A surface of exposed aromatic rings and small side chains, bordered by charges of both signs, poses a double problem: a binder must cover the nonpolar area closely while giving the polar rim suitable partners. The target here, a TPR repeat protein from Ignavibacterium, presents such a surface on its helices and nearby loops, and the binder is a helical miniprotein of 90 residues. All the complexes described are computed models, and every outcome is a prediction drawn from them, not a measurement.

Target sequence: MQALNGLKEFSLNDPAQKRKLAEFYNYKGVEQADEGNLMEALNYFNKALQIDPMCKEALFNRATIKADLGEFEEARKDFYKIGKINLQEKSDNPIQSFITNQTPKINFF

Starting binder sequence: SIQPLIDFVKEPLNALRELKEAVEEGASEEEIEKRFRIIKEAIRAAIRLVDEAMGDGDEELKALKEVLEKALELPVSEAIEYGERVLAEI

Co-folded model of the target and the binder:
Amino acid sequence: MQALNGLKEFSLNDPAQKRKLAEFYNYKGVEQADEGNLMEALNYFNKALQIDPMCKEALFNRATIKADLGEFEEARKDFYKIGKINLQEKSDNPIQSFITNQTPKINFF
Amino acid sequence: SIQPLIDFVKEPLNALRELKEAVEEGASEEEIEKRFRIIKEAIRAAIRLVDEAMGDGDEELKALKEVLEKALELPVSEAIEYGERVLAEI
Repeated sequence: MQALNGLKEFSLNDPAQKRKLAEFYNYKGVEQADEGNLMEALNYFNKALQIDPMCKEALFNRATIKADLGEFEEARKDFYKIGKINLQEKSDNPIQSFITNQTPKINFF
Repeated sequence: SIQPLIDFVKEPLNALRELKEAVEEGASEEEIEKRFRIIKEAIRAAIRLVDEAMGDGDEELKALKEVLEKALELPVSEAIEYGERVLAEI
């Protein structure tokens, strides 16, 4: 029930709270992927990205599942977006790097 | 100014190094090939970003693009070794 607790603290007008909600859906996607439910995992990652299109962890997880399913062009687009986000963040904050500030919740690597 | 692009390029190359560790730990050939296919899509994304950042006469980014393209042509065992050499140079 971790996911429900995160929703209790959510506020849609706060970028930090949007990030928390997106992380919740990303976690649910990882849980589904770990159980082998790849289409359900994709649905959760899509939900995370509807909430926060800049959620790099969800983009990475979605790209990985898409590539595993043979959707290589779509996976490449998600990886590309991670790179664009990283370049944009480093232009604003050059200390940050690709995926270094996130703990991946991906178990299928 | 190209350092953030270099840092992004390093990520799929680091994944190749991790893949080498998986090989040494006895991961199945199927698992290795699956992970390699995923890594190659990340490399293709990096190539696009390098290409977009490259200006006329940017020999450094042109060389980086060519190196990444070469990595895509190699079988997994050779790509792993080549990726380590590339990491050492960038």

Trial 1 applies Glu31→Arg + Glu41→Leu to the binder's second helix. Glu31 has no stable contact with the target, whereas Glu41 lies against target Phe72 and Phe79 and forms a salt bridge with Arg76. Predicted affinity decreases sharply from that of the starting design, and the variant cannot be placed reliably on the target. Loss of the salt bridge is a plausible cause, although the two edits are not separated.

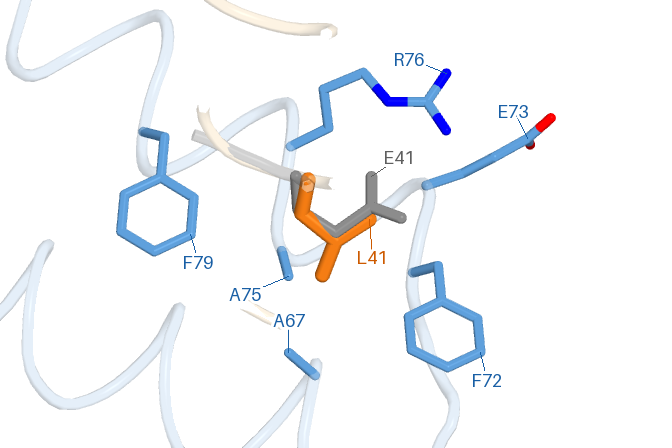
Glu41→Leu overlaid on the earlier pose, with the old side chain gray, the new one orange, and target residues including Phe72, Arg76 and Phe79 blue. Here and below, any dashes link polar atoms that lie close in one sampled model; the text counts only contacts that most of the models share.

Trial 2 makes the edit Phe8→Ile in the first helix, where the ring rests on target Ile82 and Gly83. A large decrease in predicted affinity follows. No dependable complex emerges; in this version of the binder, the smaller side chain may cover too little of the target helix.

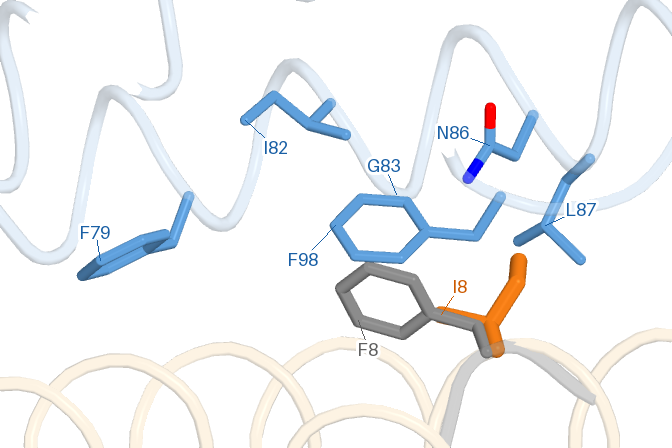
Phe8→Ile overlaid on the earlier pose, near target Ile82, Gly83 and Leu87.

Trial 3, Arg44→Tyr, replaces a side chain that touches target Arg76 despite their shared positive charge. Predicted affinity decreases steeply, leaving the binding geometry uncertain. Removing a repulsion might be expected to help, so the contacts do not explain this result.

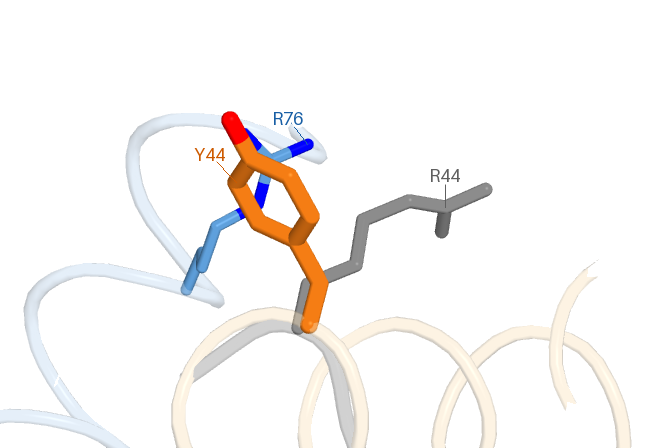
Arg44→Tyr overlaid on the earlier pose, beside target Arg76.

Trial 4 combines Pro4→Ala + Phe36→Lys. Binder Pro4 meets target Lys90, while Phe36 makes no lasting contact across the interface. The pair greatly decreases predicted affinity and yields no trustworthy pose. Either the proline contact or a role for Phe36 in the binder's own fold could be responsible.

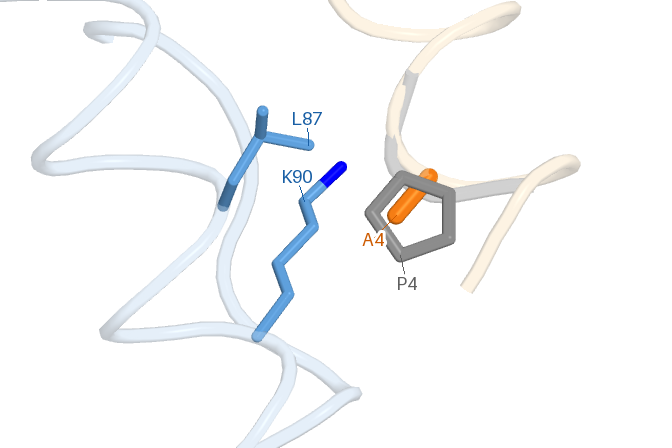
Pro4→Ala overlaid on the earlier pose, near target Leu87 and Lys90.

In trial 5, Arg35→Asp reverses the charge of a second-helix residue that only grazes target Phe109. Predicted affinity decreases sharply, with no settled arrangement of the chains. So marginal a contact hardly accounts for the loss, though aspartate's poor fit in helices may contribute.

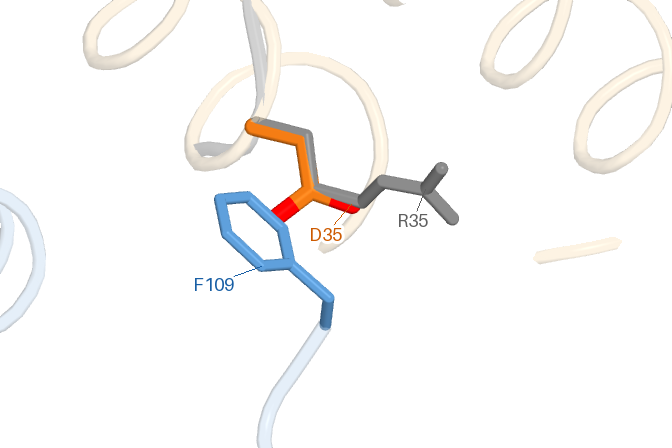
Arg35→Asp overlaid on the earlier pose, beside target Phe109.

Trial 6 tests Ile38→Tyr, at a position nestled among target Ala67, Phe79 and Phe109. The decrease in predicted affinity is large, and the model finds no convincing placement. A long ring with a polar tip probably does not fit this nonpolar recess.

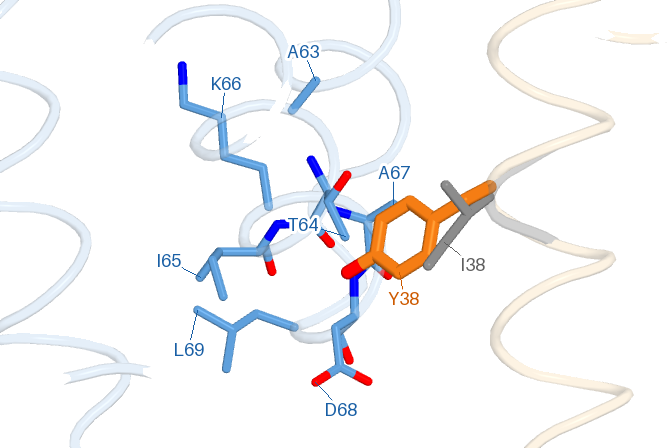
Ile38→Tyr overlaid on the earlier pose, near target Thr64, Ala67 and Asp68.

Trial 7 makes Glu41→Tyr alone, replacing the residue that spans target Phe72 and Phe79 and pairs with Arg76. Predicted affinity decreases heavily, and no reliable complex forms in the model. Tyrosine, like leucine, cannot supply a negative charge, which suggests that the ion pair matters.

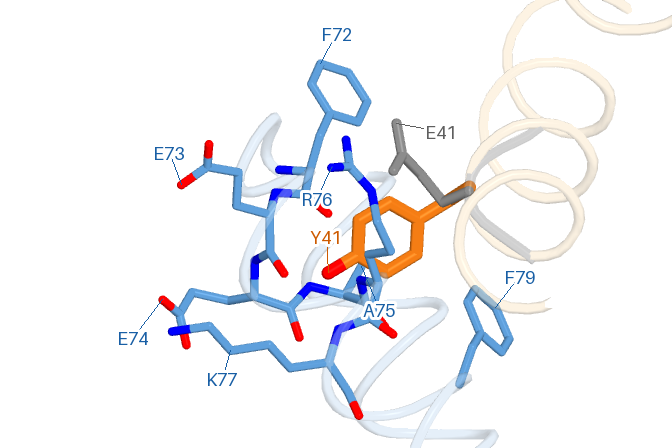
Glu41→Tyr overlaid on the earlier pose, near target Phe72, Arg76 and Phe79.

Trial 8 introduces Lys34→Arg + Arg48→Val, toward opposite ends of the second helix. Lys34 forms a salt bridge with target Asp68, and Arg48 leans on target Tyr80. Predicted affinity increases, and this variant replaces the starting sequence as the best design so far. The binder shifts on the target, yet Arg34 keeps the salt bridge and Val48 still touches the ring. Arginine may engage the carboxylate more effectively, or valine may remove unhelpful positive charge; neither edit can be credited alone.

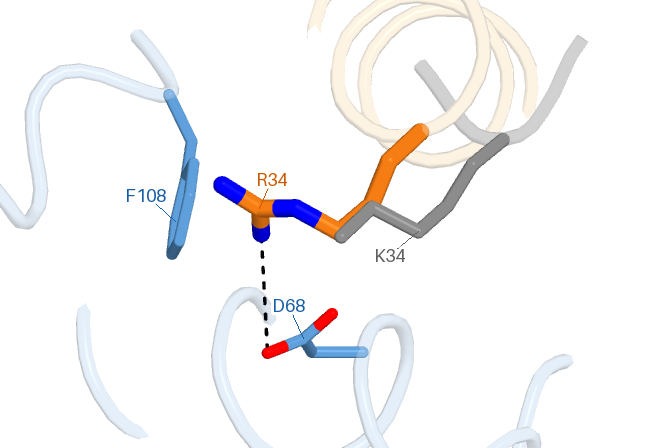
Lys34→Arg with target Asp68 and Phe108.

Trial 9 adds Glu41→Ile + Ala45→Val to that design. Glu41 contacts target Phe72, Arg76 and Phe79, and Ala45 sits against target Phe79 and Tyr80. Predicted affinity decreases greatly. Ile41 now also reaches target Ala67 and Val45 reaches Arg76, but the salt bridge is gone and the pose moves, parting binder Ile38 from Ala67 and binder Leu49 from Lys84. Added nonpolar contact apparently cannot make up for lost charge pairing, crowding, or both.

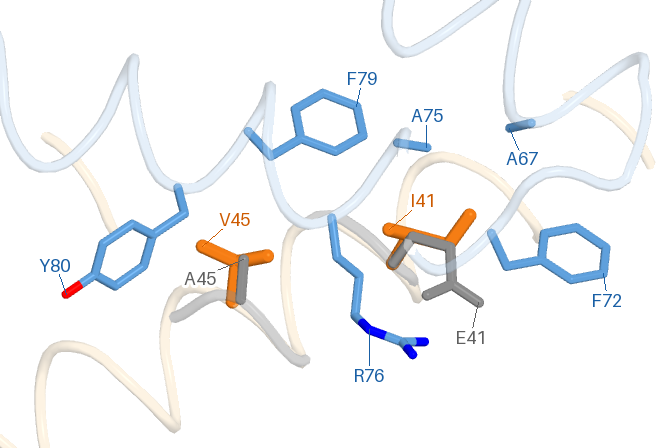
Glu41→Ile + Ala45→Val with target Ala67, Phe72, Arg76, Phe79 and Tyr80.

Trial 10 alters the first helix with Leu5→Tyr + Phe8→Tyr. Leu5 just brushes target Leu87, while Phe8 covers target Ile82 and Gly83. The result is a decrease in predicted affinity. Binder Tyr5 and Leu49 both settle against Leu87, and Tyr8 retains the ring contacts while hydrogen bonding to the backbone of target Phe79. However, binder Glu52 loses its salt bridge to target Lys84. That loss, or the cost of removing hydroxyl groups from water, may outweigh the gains.

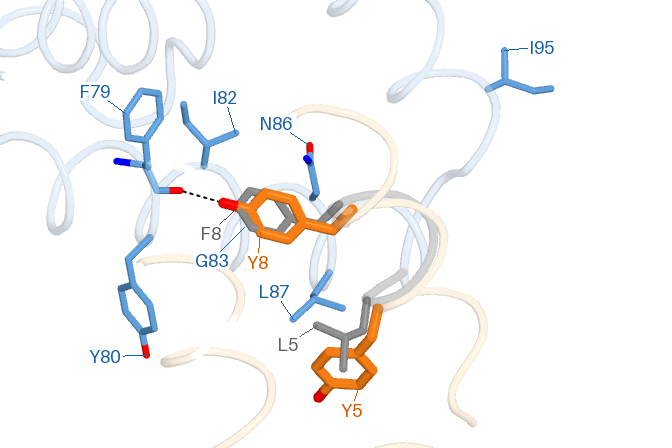
Leu5→Tyr + Phe8→Tyr with target Phe79, Ile82, Gly83 and Leu87.

Trial 11 pairs Arg34→Lys + Ile38→Ser. In the best design so far, Arg34 bridges to target Asp68, and Ile38 fits against target Thr64, Ala67 and Phe109. Predicted affinity decreases sharply, and the pose becomes indeterminate. Since lysine can make the same bridge, suspicion falls on the small, polar serine, though its effect is not isolated.

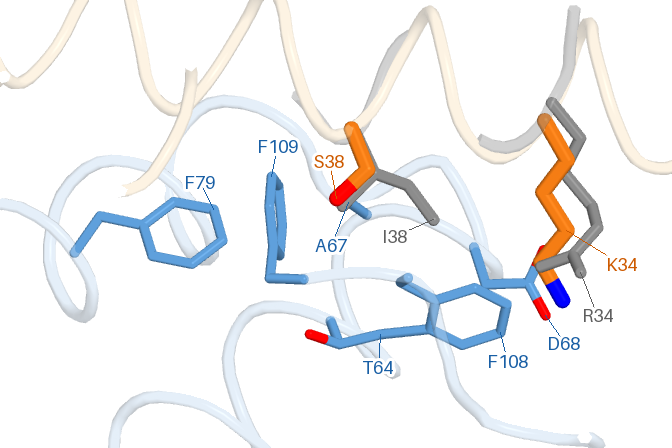
Arg34→Lys + Ile38→Ser overlaid on the earlier pose, near target Thr64, Ala67, Asp68 and Phe109.

Trial 12, Arg34→Lys + Ala45→Leu, changes both the partner of target Asp68 and the methyl group facing target Phe79 and Tyr80. Together the edits decrease predicted affinity steeply, leaving no credible complex to inspect. Leucine may hold the helices apart, and the return to lysine may add to the cost.

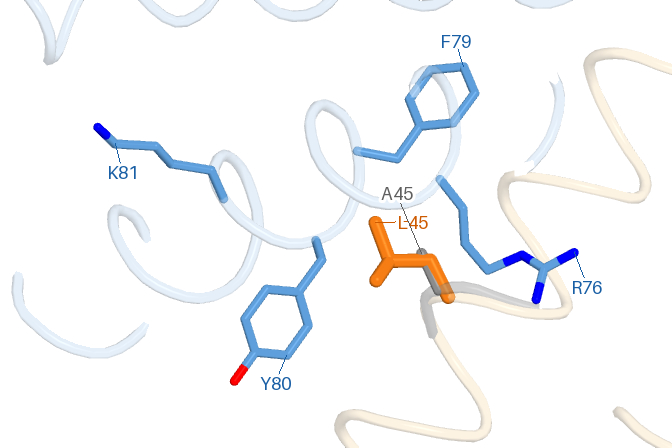
Ala45→Leu overlaid on the earlier pose, near target Arg76, Phe79 and Tyr80.

Trial 13 makes Ala15→Leu in the first helix, where alanine touches target Phe109. This edit increases predicted affinity and is carried forward. Leu15 extends to target Phe60, probably burying aromatic surface that a methyl group cannot reach.

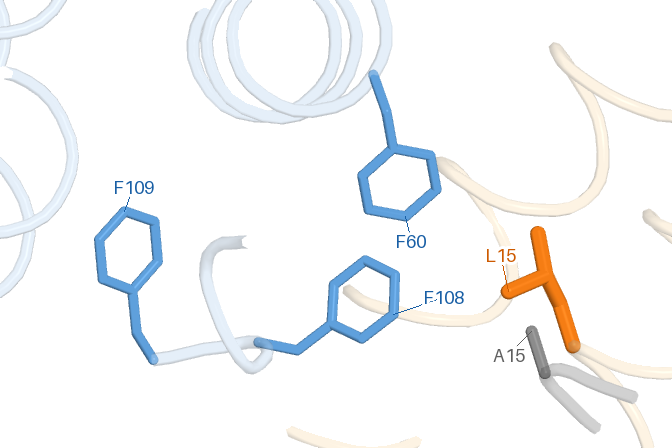
Ala15→Leu with target Phe60, Phe108 and Phe109.

Trial 14, Val48→Glu, puts a charge where valine rests on target Tyr80. Predicted affinity is essentially unchanged, so valine stays. Glu48 preserves the ring contact, while binder Ala45 gains contact with target Arg76 and binder Leu49 with target Leu87. Position 48 seems exposed enough to accept either kind of side chain.

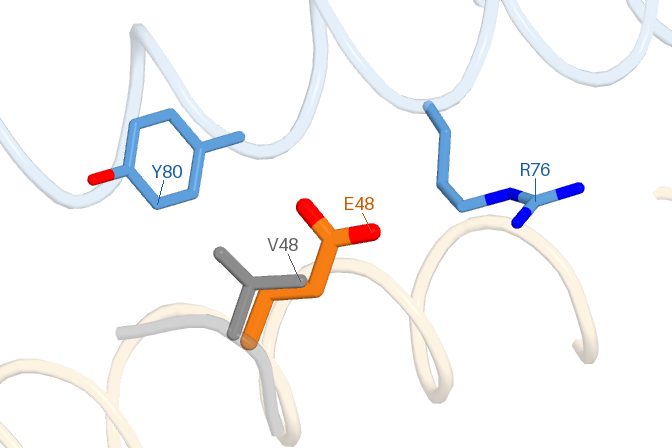
Val48→Glu with target Arg76 and Tyr80.

Trial 15 tests Ala45→Glu at the contact with target Phe79 and Tyr80. There is a large decrease in predicted affinity, and the binder has no well-defined placement. Glutamate probably needs more room than is available, and its charge would be costly to bury against the rings.

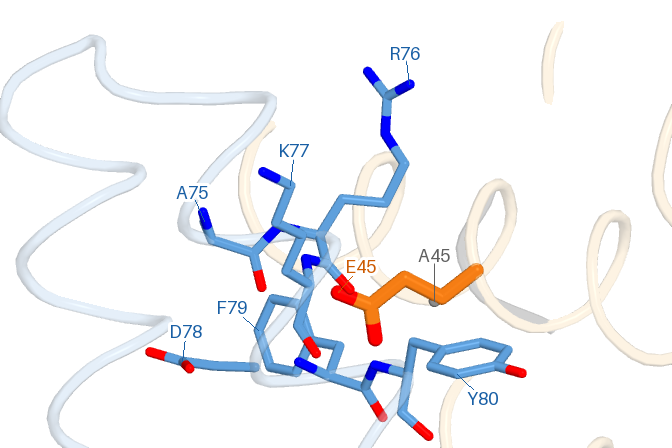
Ala45→Glu overlaid on the earlier pose, near target Arg76, Phe79 and Tyr80.

In trial 16 the edit is Arg35→Ile, at a residue that by now lies along target Phe108. Predicted affinity decreases. Ile35 touches the same ring, so the contacts offer no clear explanation. Arginine's long, positively charged side chain may suit this aromatic loop better than either isoleucine or aspartate.

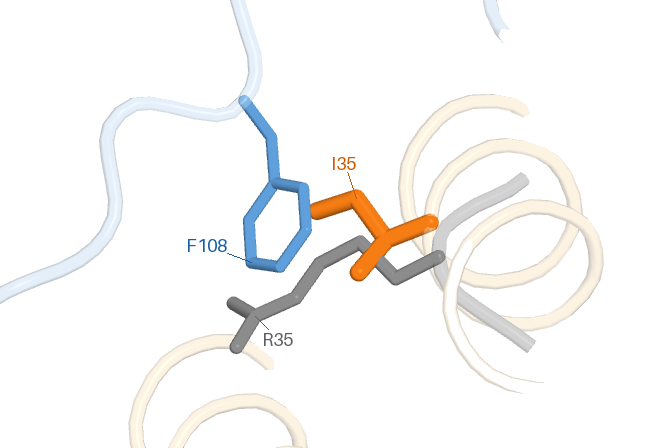
Arg35→Ile with target Phe108.

Trial 17 applies Phe8→Ile to the best design so far, in which the ring still covers target Ile82 and Gly83. Predicted affinity increases, and the edit is kept. Ile8 stays over Gly83 but exchanges Ile82 for target Leu87, and binder Arg34 gains a hydrogen bond to the backbone of target Phe108. The same edit is strongly unfavorable in trial 2, before Leu15, Arg34 and Val48 are present. Those changes may seat the binder in a way that lets the shorter, branched side chain fit.

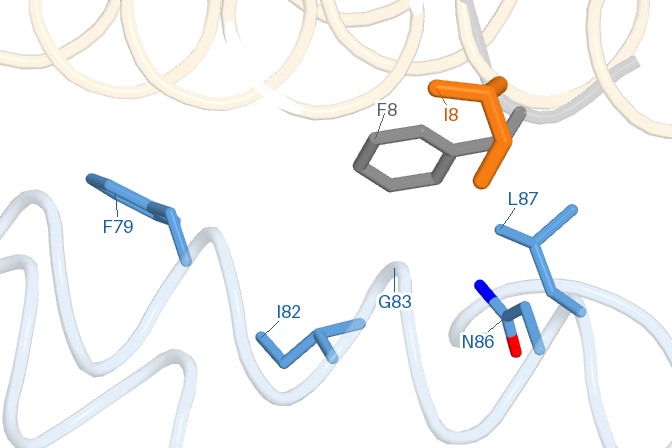
Phe8→Ile with target Ile82, Gly83 and Leu87.

Trial 18, Ala45→Phe, offers an aromatic ring where alanine meets target Phe79 and Tyr80. Predicted affinity decreases sharply, and no dependable pose results. As with the other replacements for this alanine, excess size is the likeliest cause.

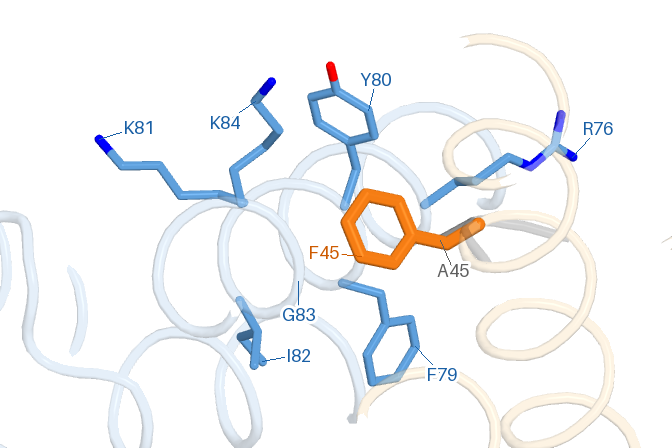
Ala45→Phe overlaid on the earlier pose, near target Phe79, Tyr80 and Gly83.

The best design overall is that of trial 17, which carries Phe8→Ile + Ala15→Leu + Lys34→Arg + Arg48→Val. Its predicted affinity is far higher than that of the starting design, and its interface is modeled with confidence.

Final binder sequence: SIQPLIDIVKEPLNLLRELKEAVEEGASEEEIERRFRIIKEAIRAAIVLVDEAMGDGDEELKALKEVLEKALELPVSEAIEYGERVLAEI

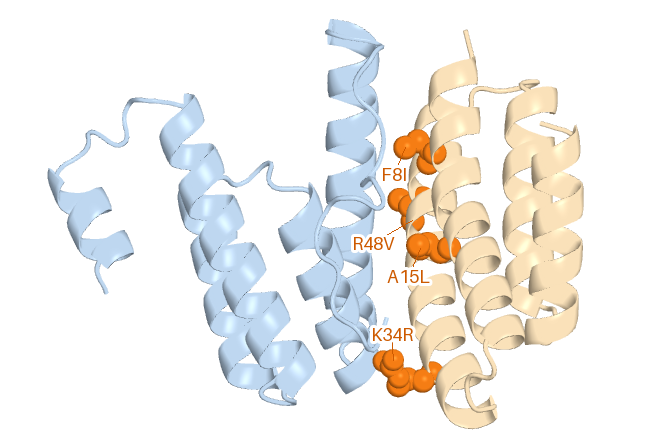
The final complex, with the target pale blue, the binder pale orange, and side chains that differ from the start as orange spheres.

For this target, the predictions favor a second helix whose central side chains are closely matched in size and charge to the surface. Binder Ile38 supplies a medium-sized nonpolar group among target Thr64, Ala67, Phe79 and Phe109. Binder Glu41 lies across Phe72 and Phe79 while pairing with Arg76, and Ala45 allows close approach to Phe79 and Tyr80. On the first helix, the favored residues are aliphatic: Leu15 reaching target Phe60 and Phe109, and Ile8 against target Gly83 and Leu87, the latter only in the company of the other retained edits.

Around this center, the favored design pairs binder Arg34 with target Asp68, Asp7 with Lys90, and Glu18 with Lys105, while binder Leu49 and Glu52 engage target Tyr80. It keeps arginine at positions 35 and 44, whereas position 48 takes valine or glutamate about equally well. The predictions argue against enlarging Ala45, removing the charge of Glu41, placing a bulky or polar residue at position 38, or assuming that additional contacts alone make a better design.